Client: The target is an Arf-GAP domain-containing protein from Euteleosteomorpha.

Target sequence: MASPERNKKILLEMVKQPSNDHCADCGAPEPDWASYKLGVFVCVNCSGTHRDLPAISRIKSIRLDFWDDSLVEFMKTRGNAAANAFYEKCVPLFYYRPQEKDCVVLKDQWIRAKYERREFTGESNSLQQGYSSGLYEGILWKKGKDNKQFLKRRFLLSETDFTLRYFTKEDVSWLKCRRHFS

Starting binder: MERERREREYREAIRQLAERIREGLKEGVSPRDLVRLLAQILYLNEKYGHGLVFEEVFDVYKEIKASRQ

Co-folded model of the target and the binder:
């Protein structure tokens, strides 16, 4: 049996094993794609997000792409169970994990949190991304007073004191106006 | 076209997460865990949407805040 045909057979046998037989990210059955950098088997929909992250993950089709011996040996040392033991070690209670039928936006958010930001590995992470620090900040869009358009607002959400604050140019402009007249 | 599809997917994702928060409130999930799910919604709004569902986010925040002890 030629090495490419043997390698494909090995991968097809691997993907039938428990844990590997469902997408590592959304749980979809019978994944046809694998990341030969992360060592996981994923469905076609989740593979799309992995392709958007080439520094983190490299995707090949189990059935259609060429697999050399070294890549197959790497996959043998990994698999969905081992990868998820590391990348999903400390998923917060009640954090929403995507399911097979969820839209791509939810799967994309999950995959980036899991592999790009490593939010769930339990390590003291210098990325300073929301869930480990308890402090969340960013941009919200808010409907303006005249109801004609949405305006950008900075937000700050604190897990520890349960506050959601947002800052508007109106607040700043109002303070400046009061100072100017006073 | 593609912007409209992304906006529909974004709204759907926010609605699903907001509903999960409301289910958690009914089940007595701790406010700390619900705030983490709210943070997930805010992160989606920052990454994939631009203010399309702000009112629902604010409504859910008020529900969580009212439930704390």
């Amino acid at each position: 049996m030629a090495s490419p045909e043997r390698n494909k057979k090995i991968l097809l046998e691997m993907v039938k094993q428990p844990s590997n037989d469902h997408c590592a990210d959304c749980g979809a059955p019978e994944p046809d794609w694998a990341s030969y950098k992360l060592g996981v088997f994923v469905c076609v929909n989740c593979s799309g997000t992995h392709r958007d992250l080439p520094a983190i993950s490299r995707i090949k089709s189990i059935r259609l792409d060429f697999w050399d011996d070294s890549l197959v040996e790497f996959m043998k040392t990994r698999g969905n169970a081992a990868a998820n033991a590391f990348y999903e070690k400390c998923v917060p209670l009640f954090y929403y994990r995507p399911q097979e039928k969820d839209c791509v936006v939810l799967k994309d958010q999950w995959i980036r949190a899991k592999y790009e930001r490593r939010e769930f590995t339990g390590e003291s992470n210098s990325l300073q991304q929301g869930y480990s620090s308890g402090l969340y900040e960013g941009i919200l869009w808010k409907k303006g007073k005249d109801n004609k358009q949405f305006l950008k607002r900075r937000f700050l959400l604190s897990e520890t004191d349960f506050t959601l604050r947002y800052f508007t140019k109106e607040d700043v402009s109002w303070l400046k106006c009061r100072r100017h007249f006073s | 076209m593609e912007r409209e599809r992304r906006e529909r997917e974004y709204r759907e994702a926010i609605r699903q997460l907001a509903e999960r928060i409301r289910e958690g409130l009914k089940e007595g999930v701790s406010p700390r865990d619900l705030v983490r799910l709210l943070a997930q919604i805010l992160y989606l709004n920052e990454k994939y949407g631009h203010g399309l569902v702000f009112e629902e986010v604010f409504d859910v925040y008020k529900e969580i805040k009212a439930s704390r002890q």

Consultant: Every structure and outcome here is a computed prediction, and none is a measurement.

Client: The first trial changes the binder's glutamate 9 to glutamine and glutamate 46 to arginine. What happens?

Consultant: Predicted binding is essentially unchanged. In helix 1, Gln9 keeps the contact with target Cys103 and adds Val105, while loop residue 46 only grazes the target with either charge. The starting binder remains the parent sequence, the best so far, on which each trial builds.

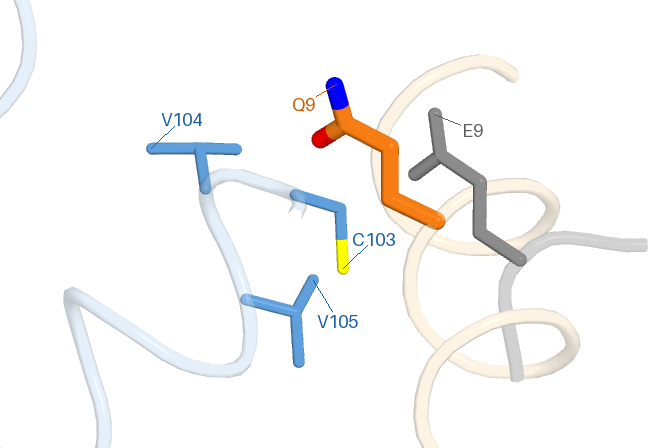
Glutamate 9 to glutamine, with the old side chain gray, the new one orange, and target Cys103, Val104 and Val105 blue. The close-ups each come from a single predicted structure, whose polar contacts are dashed; the text goes by what most predictions agree on, which may be fewer bonds.

Client: What about tyrosine 61 to glutamate?

Consultant: That is a poorer predicted binder, so tyrosine stays. From helix 3, Tyr61 lies against target Thr163 and Leu164 and hydrogen-bonds to the Phe162 backbone. Glutamate loses all of this, suggesting that a charge is ill suited to this largely nonpolar patch.

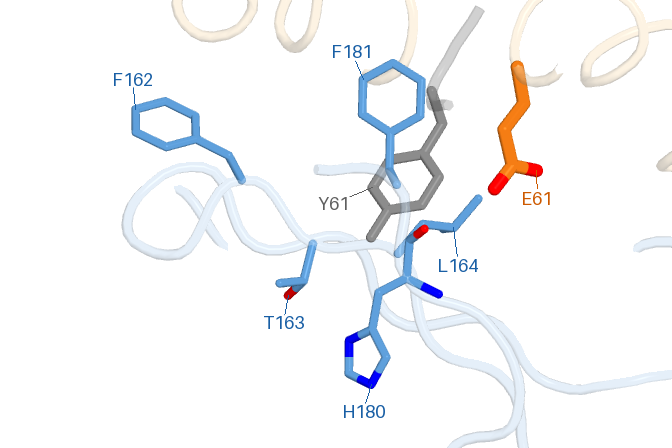
Tyrosine 61 to glutamate, with target Phe162, Thr163, Leu164 and His180.

Client: And alanine 13 to lysine with arginine 36 to tyrosine?

Consultant: Predicted binding is reduced, and both are dropped. In the parent sequence, Ala13 sits against target Val105 and Leu106, and Arg36 in helix 2 forms a salt bridge with target Glu159. Crowding or the lost charge pair could be responsible, but neither new side chain can be placed reliably.

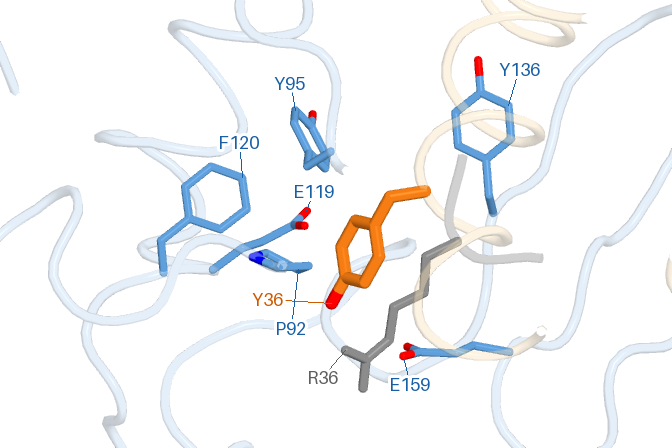
Arginine 36 to tyrosine, with target Pro92, Tyr95, Tyr136 and Glu159.

Client: How do phenylalanine 54 to leucine and tyrosine 61 to valine fare?

Consultant: They leave predicted binding about the same and are not kept. In helix 3, Leu54 gives up the ring's contacts with target Leu140, Lys142 and Tyr166, and Val61 retains only Leu164. New contacts elsewhere, including binder Leu42 against target Leu164, may compensate.

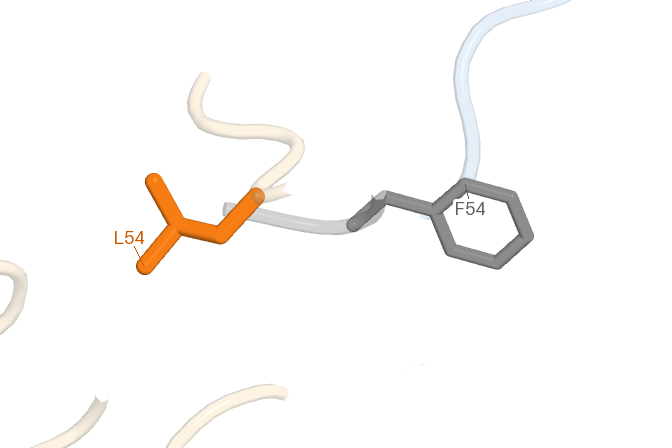
Phenylalanine 54 to leucine, with the old binder laid onto the new pose.

Client: What of glutamate 9 to glycine and glutamate 46 to alanine?

Consultant: The variant is predicted to bind about as tightly, so the parent sequence stands. Gly9 now just brushes target Cys103, and Ala46 loses a marginal contact with target Gly138 and Ile139. Neither glutamate seems to contribute much.

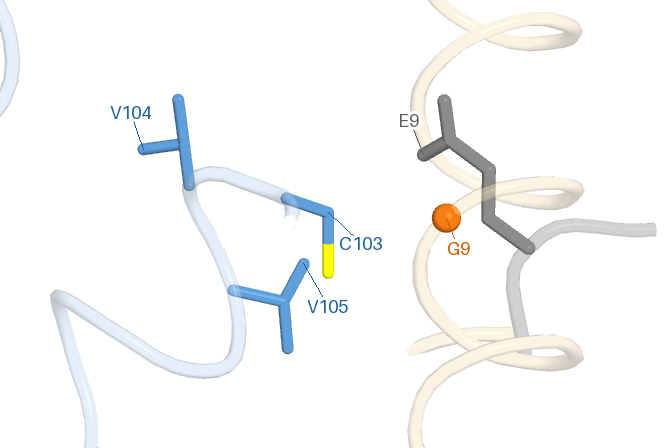
Glutamate 9 to glycine, with target Cys103, Val104 and Val105.

Client: Suppose the mutations are leucine 17 to methionine and asparagine 45 to aspartate?

Consultant: This pair is predicted to destabilize the complex and is discarded. Met17 touches target Tyr96 and Leu106, as leucine does. In the loop, Asp45 meets target Leu140 but loses asparagine's hydrogen bond to the Ile139 backbone. Aspartate's side chain lacks a hydrogen-bond donor, which may matter, though either mutation could be at fault.

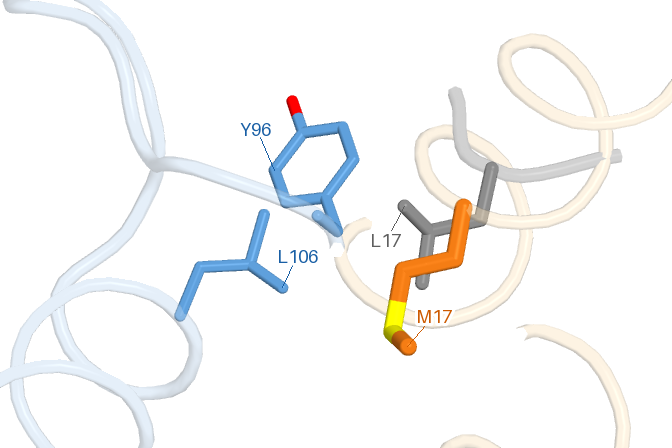
Leucine 17 to methionine, with target Tyr96 and Leu106.

Client: What comes of glutamine 16 to isoleucine and phenylalanine 54 to tyrosine?

Consultant: Predicted binding is improved, and both enter the parent sequence. Ile16 trades a hydrogen bond to target Asp102 for packing against Tyr96 and Leu106, plausibly extending helix 1's hydrophobic face. Tyr54 holds none of phenylalanine's contacts steadily, while binder Arg36 and Ala39 reach target Tyr131. The gain cannot be assigned to one mutation.

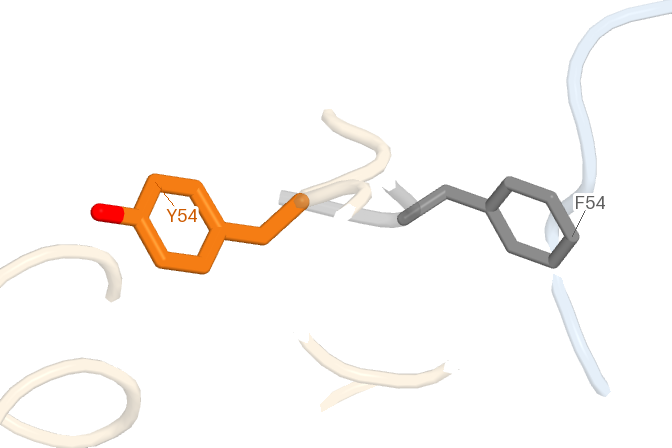
Phenylalanine 54 to tyrosine, with the old binder laid onto the new pose.

Client: And arginine 68 to asparagine alone?

Consultant: Predicted binding is effectively unchanged, and arginine stays. Either residue rests against target Phe162 from the binder's tail, so the positive charge appears dispensable.

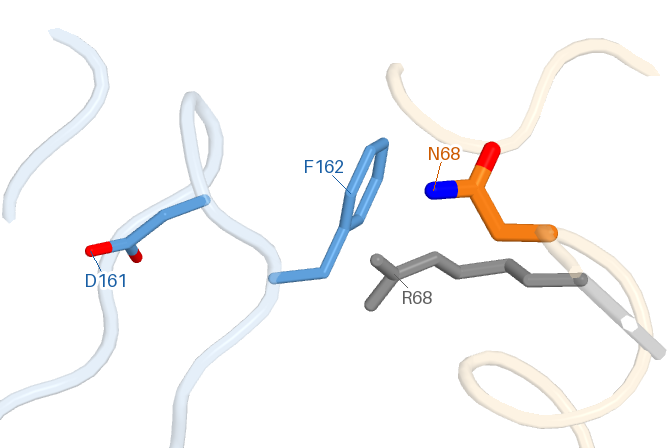
Arginine 68 to asparagine, with target Asp161 and Phe162.

Client: How about isoleucine 16 to methionine with leucine 44 to lysine?

Consultant: The result is predicted to bind more weakly and is set aside. Met16 keeps target Tyr96 but loses Leu106. Loop residue 44 leaves target Gln109 and, as lysine, scarcely reaches Glu137. Binder Leu17, Leu34 and Leu38 also lose contacts, so looser hydrophobic packing may outweigh gains elsewhere.

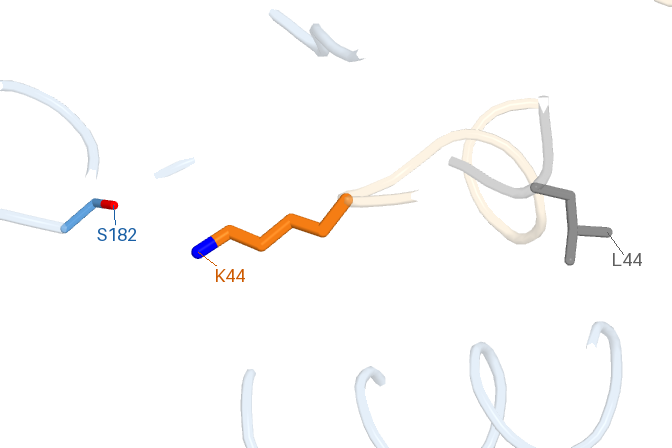
Leucine 44 to lysine, with target Ser182 and the old binder laid onto the new pose.

Client: What do valine 29 to glutamine and leucine 42 to isoleucine do?

Consultant: They make a poorer predicted binder, and neither is retained. Gln29, in the loop before helix 2, loses valine's contact with target Phe94, and binder Arg20 and Leu34 leave that ring too. Ile42 keeps target Leu157 but exchanges Phe155 for Gly138 and Leu140. Uncovering either aromatic ring could explain the decline.

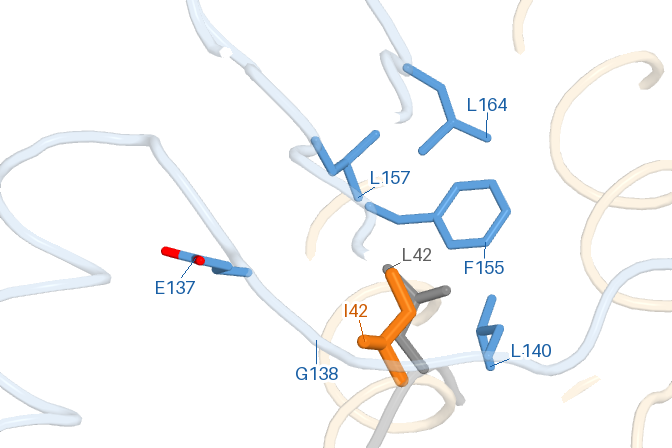
Leucine 42 to isoleucine, with target Gly138, Leu140, Phe155 and Leu157.

Client: And arginine 32 to lysine with leucine 52 to alanine?

Consultant: Predicted binding holds about level, so the parent sequence is kept. Lys32 still touches target Glu159, though without the salt bridge, and Ala52 loses only a glancing contact with target Phe150. That particular salt bridge looks nonessential.

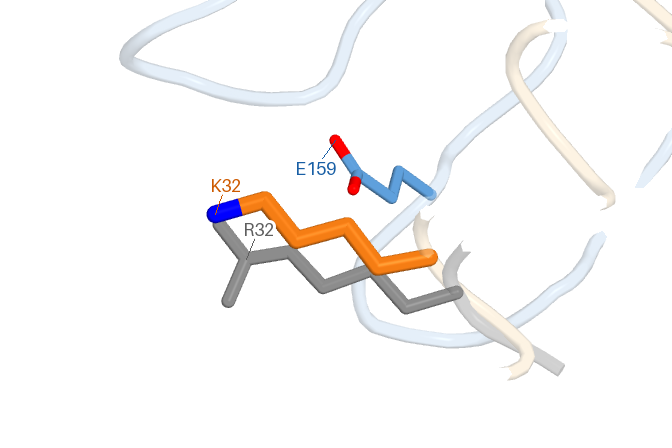
Arginine 32 to lysine, with target Glu159.

Client: What happens with proline 31 to arginine and leucine 37 to threonine?

Consultant: Together they are predicted to stabilize the complex, and both carry forward. In helix 2, Thr37 replaces leucine's packing against target Phe94, Tyr95 and Tyr96 with a hydrogen bond to the Phe94 backbone. Arg31 loses proline's contact with target Phe162. Binder Gln40, Tyr43 and Leu44 gain contacts, so the pair may let this stretch settle more snugly.

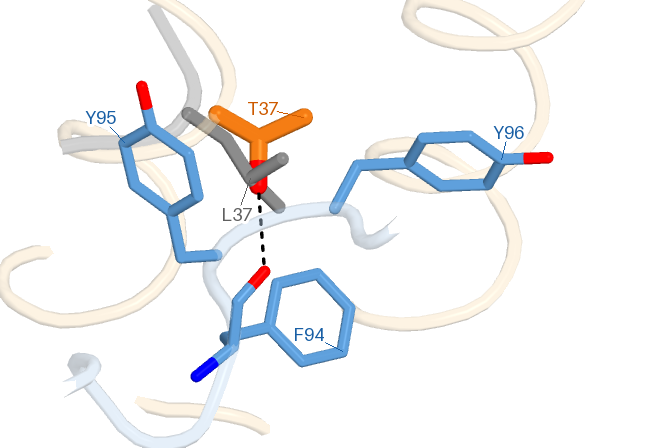
Leucine 37 to threonine, with target Phe94, Tyr95 and Tyr96.

Client: How about glutamine 40 to arginine and leucine 42 to aspartate?

Consultant: Predicted binding is sharply reduced, and the pair is rejected. Arg40 preserves most of glutamine's contacts and adds hydrogen bonds to target Tyr95 and Gln109. Asp42 abandons target Phe155 and Leu157. The cost of burying a carboxylate on that hydrophobic surface is a plausible cause, although the trial does not isolate it.

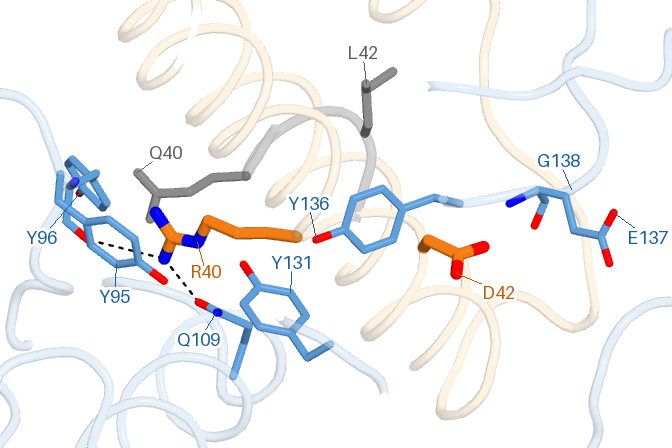
Glutamine 40 to arginine and leucine 42 to aspartate, with target Tyr95, Tyr96, Gln109, Tyr136 and Glu137.

Client: What about glutamate 9 to glutamine with tyrosine 61 to phenylalanine?

Consultant: This is a better predicted binder and becomes the parent sequence. Gln9 touches target Cys103 and Val105, as glutamate does by this stage. Where Tyr61 now reaches only target Leu164, Phe61 also meets Leu157, Phe162 and Thr163. Binder Leu52 and Tyr54 gain backbone hydrogen bonds with target Trp141. Losing the hydroxyl may seat the ring better, but Gln9 could contribute too.

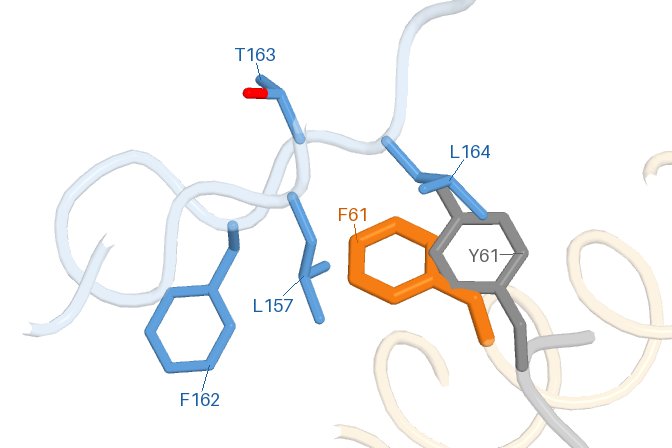
Tyrosine 61 to phenylalanine, with target Leu157, Phe162, Thr163 and Leu164.

Client: And arginine 20 to glutamate with glutamate 46 to arginine?

Consultant: These charge reversals are predicted to destabilize the complex, so neither stays. In helix 1, Glu20 keeps target Tyr96 but loses arginine's packing and hydrogen bond with Phe94. Arg46 loses the hydrogen bond that Glu46 now makes to the backbone of target Ile139. Either loss might matter.

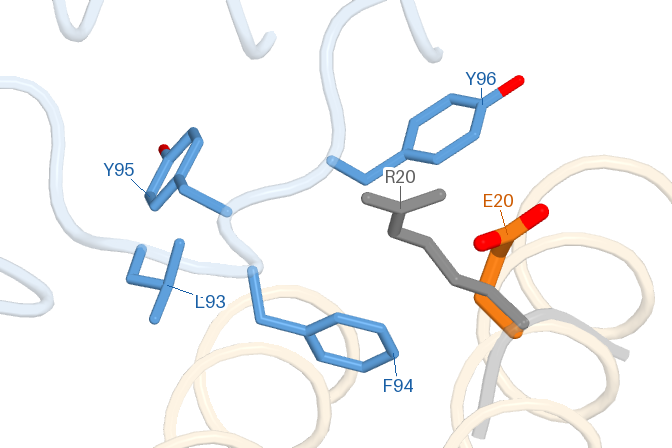
Arginine 20 to glutamate, with target Leu93, Phe94, Tyr95 and Tyr96.

Client: What follows from leucine 44 to glutamine and glutamate 55 to glycine?

Consultant: The variant is predicted to bind more weakly and is not adopted. Gln44 retains target Gln109 but loses the nonpolar Val105. Gly55 forfeits a salt bridge with target Lys142 and a hydrogen bond to the Lys143 backbone, and glycine may also loosen helix 3.

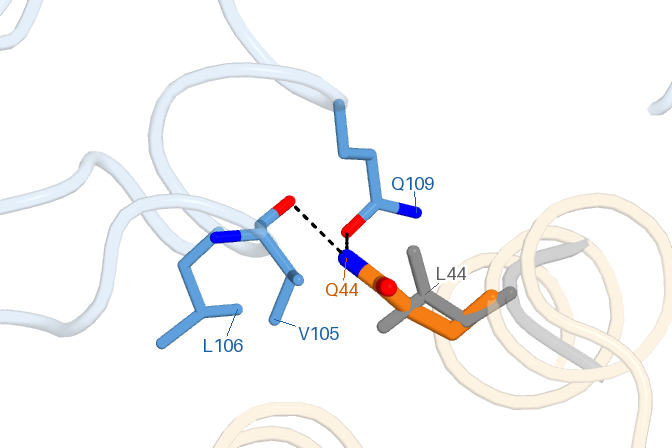
Leucine 44 to glutamine, with target Val105, Leu106 and Gln109.

Client: And tyrosine 43 to glutamine?

Consultant: With this mutation the binder is predicted to bind more tightly, so it is kept. At the end of helix 2, Tyr43 lies against target Gln109, Arg117 and Tyr131, hydrogen-bonding only to Arg117. Gln43 hydrogen-bonds to target Gln109, Arg117 and Glu119. A flexible amide that both donates and accepts probably suits this polar cluster better than a bulky ring.

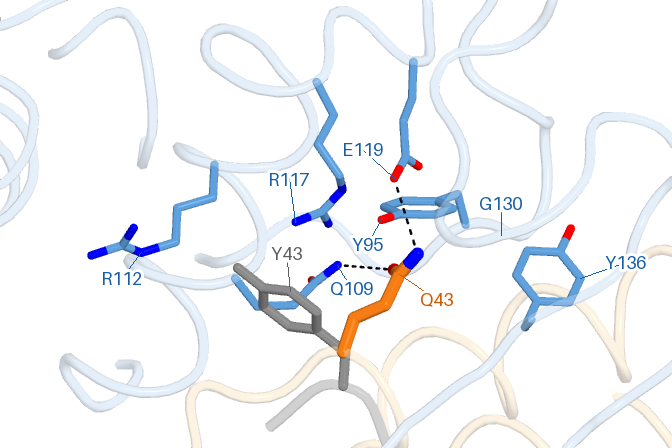
Tyrosine 43 to glutamine, with target Gln109, Arg112, Arg117 and Glu119.

Client: Which design is best overall?

Consultant: That one, a far better predicted binder than the start, with a confidently modelled interface. It carries Gln9, Ile16, Arg31, Thr37, Gln43, Tyr54 and Phe61.

Final sequence: MERERRERQYREAIRILAERIREGLKEGVSRRDLVRTLAQILQLNEKYGHGLVYEEVFDVFKEIKASRQ

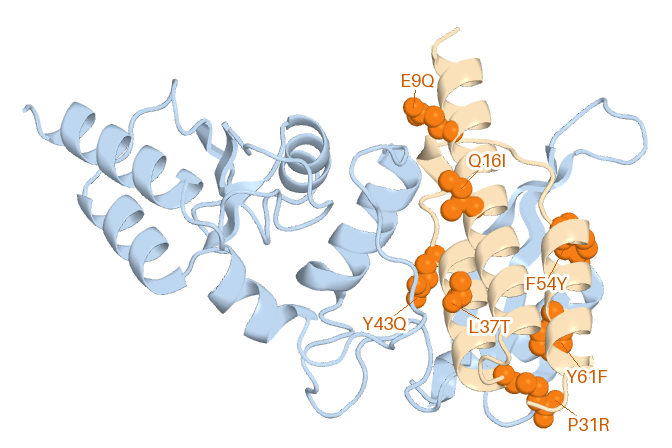
The final complex, with the target pale blue, the binder pale orange and side chains that differ from the start as orange spheres.

Client: What does this target want from a binder?

Consultant: The predictions favor covering two hydrophobic surfaces. Binder Ala13, Ile16, Leu17, Val29, Leu34 and Leu44 cover the one formed by target Phe94, Tyr96, Val105 and Leu106, helped by binder Arg20. Binder Val35, Leu38, Leu42 and Phe61 cover the strand surface around target Phe155, Leu157, Phe162 and Leu164.

Between them, the predictions favor matched polar groups: an amide at binder position 43, with Gln40 hydrogen-bonding nearby and Arg36 paired with target Glu159. Binder positions 9, 32 and 68 appear more tolerant.

They disfavor acidic residues at binder positions 42 and 61, polar replacements at 29 and 44, and giving up the polar contacts of Arg20, Arg36, Asn45 or Glu55. Only positions 43, 61 and 68 are tested alone, so the other preferences are inferred from paired mutations and modelled contacts.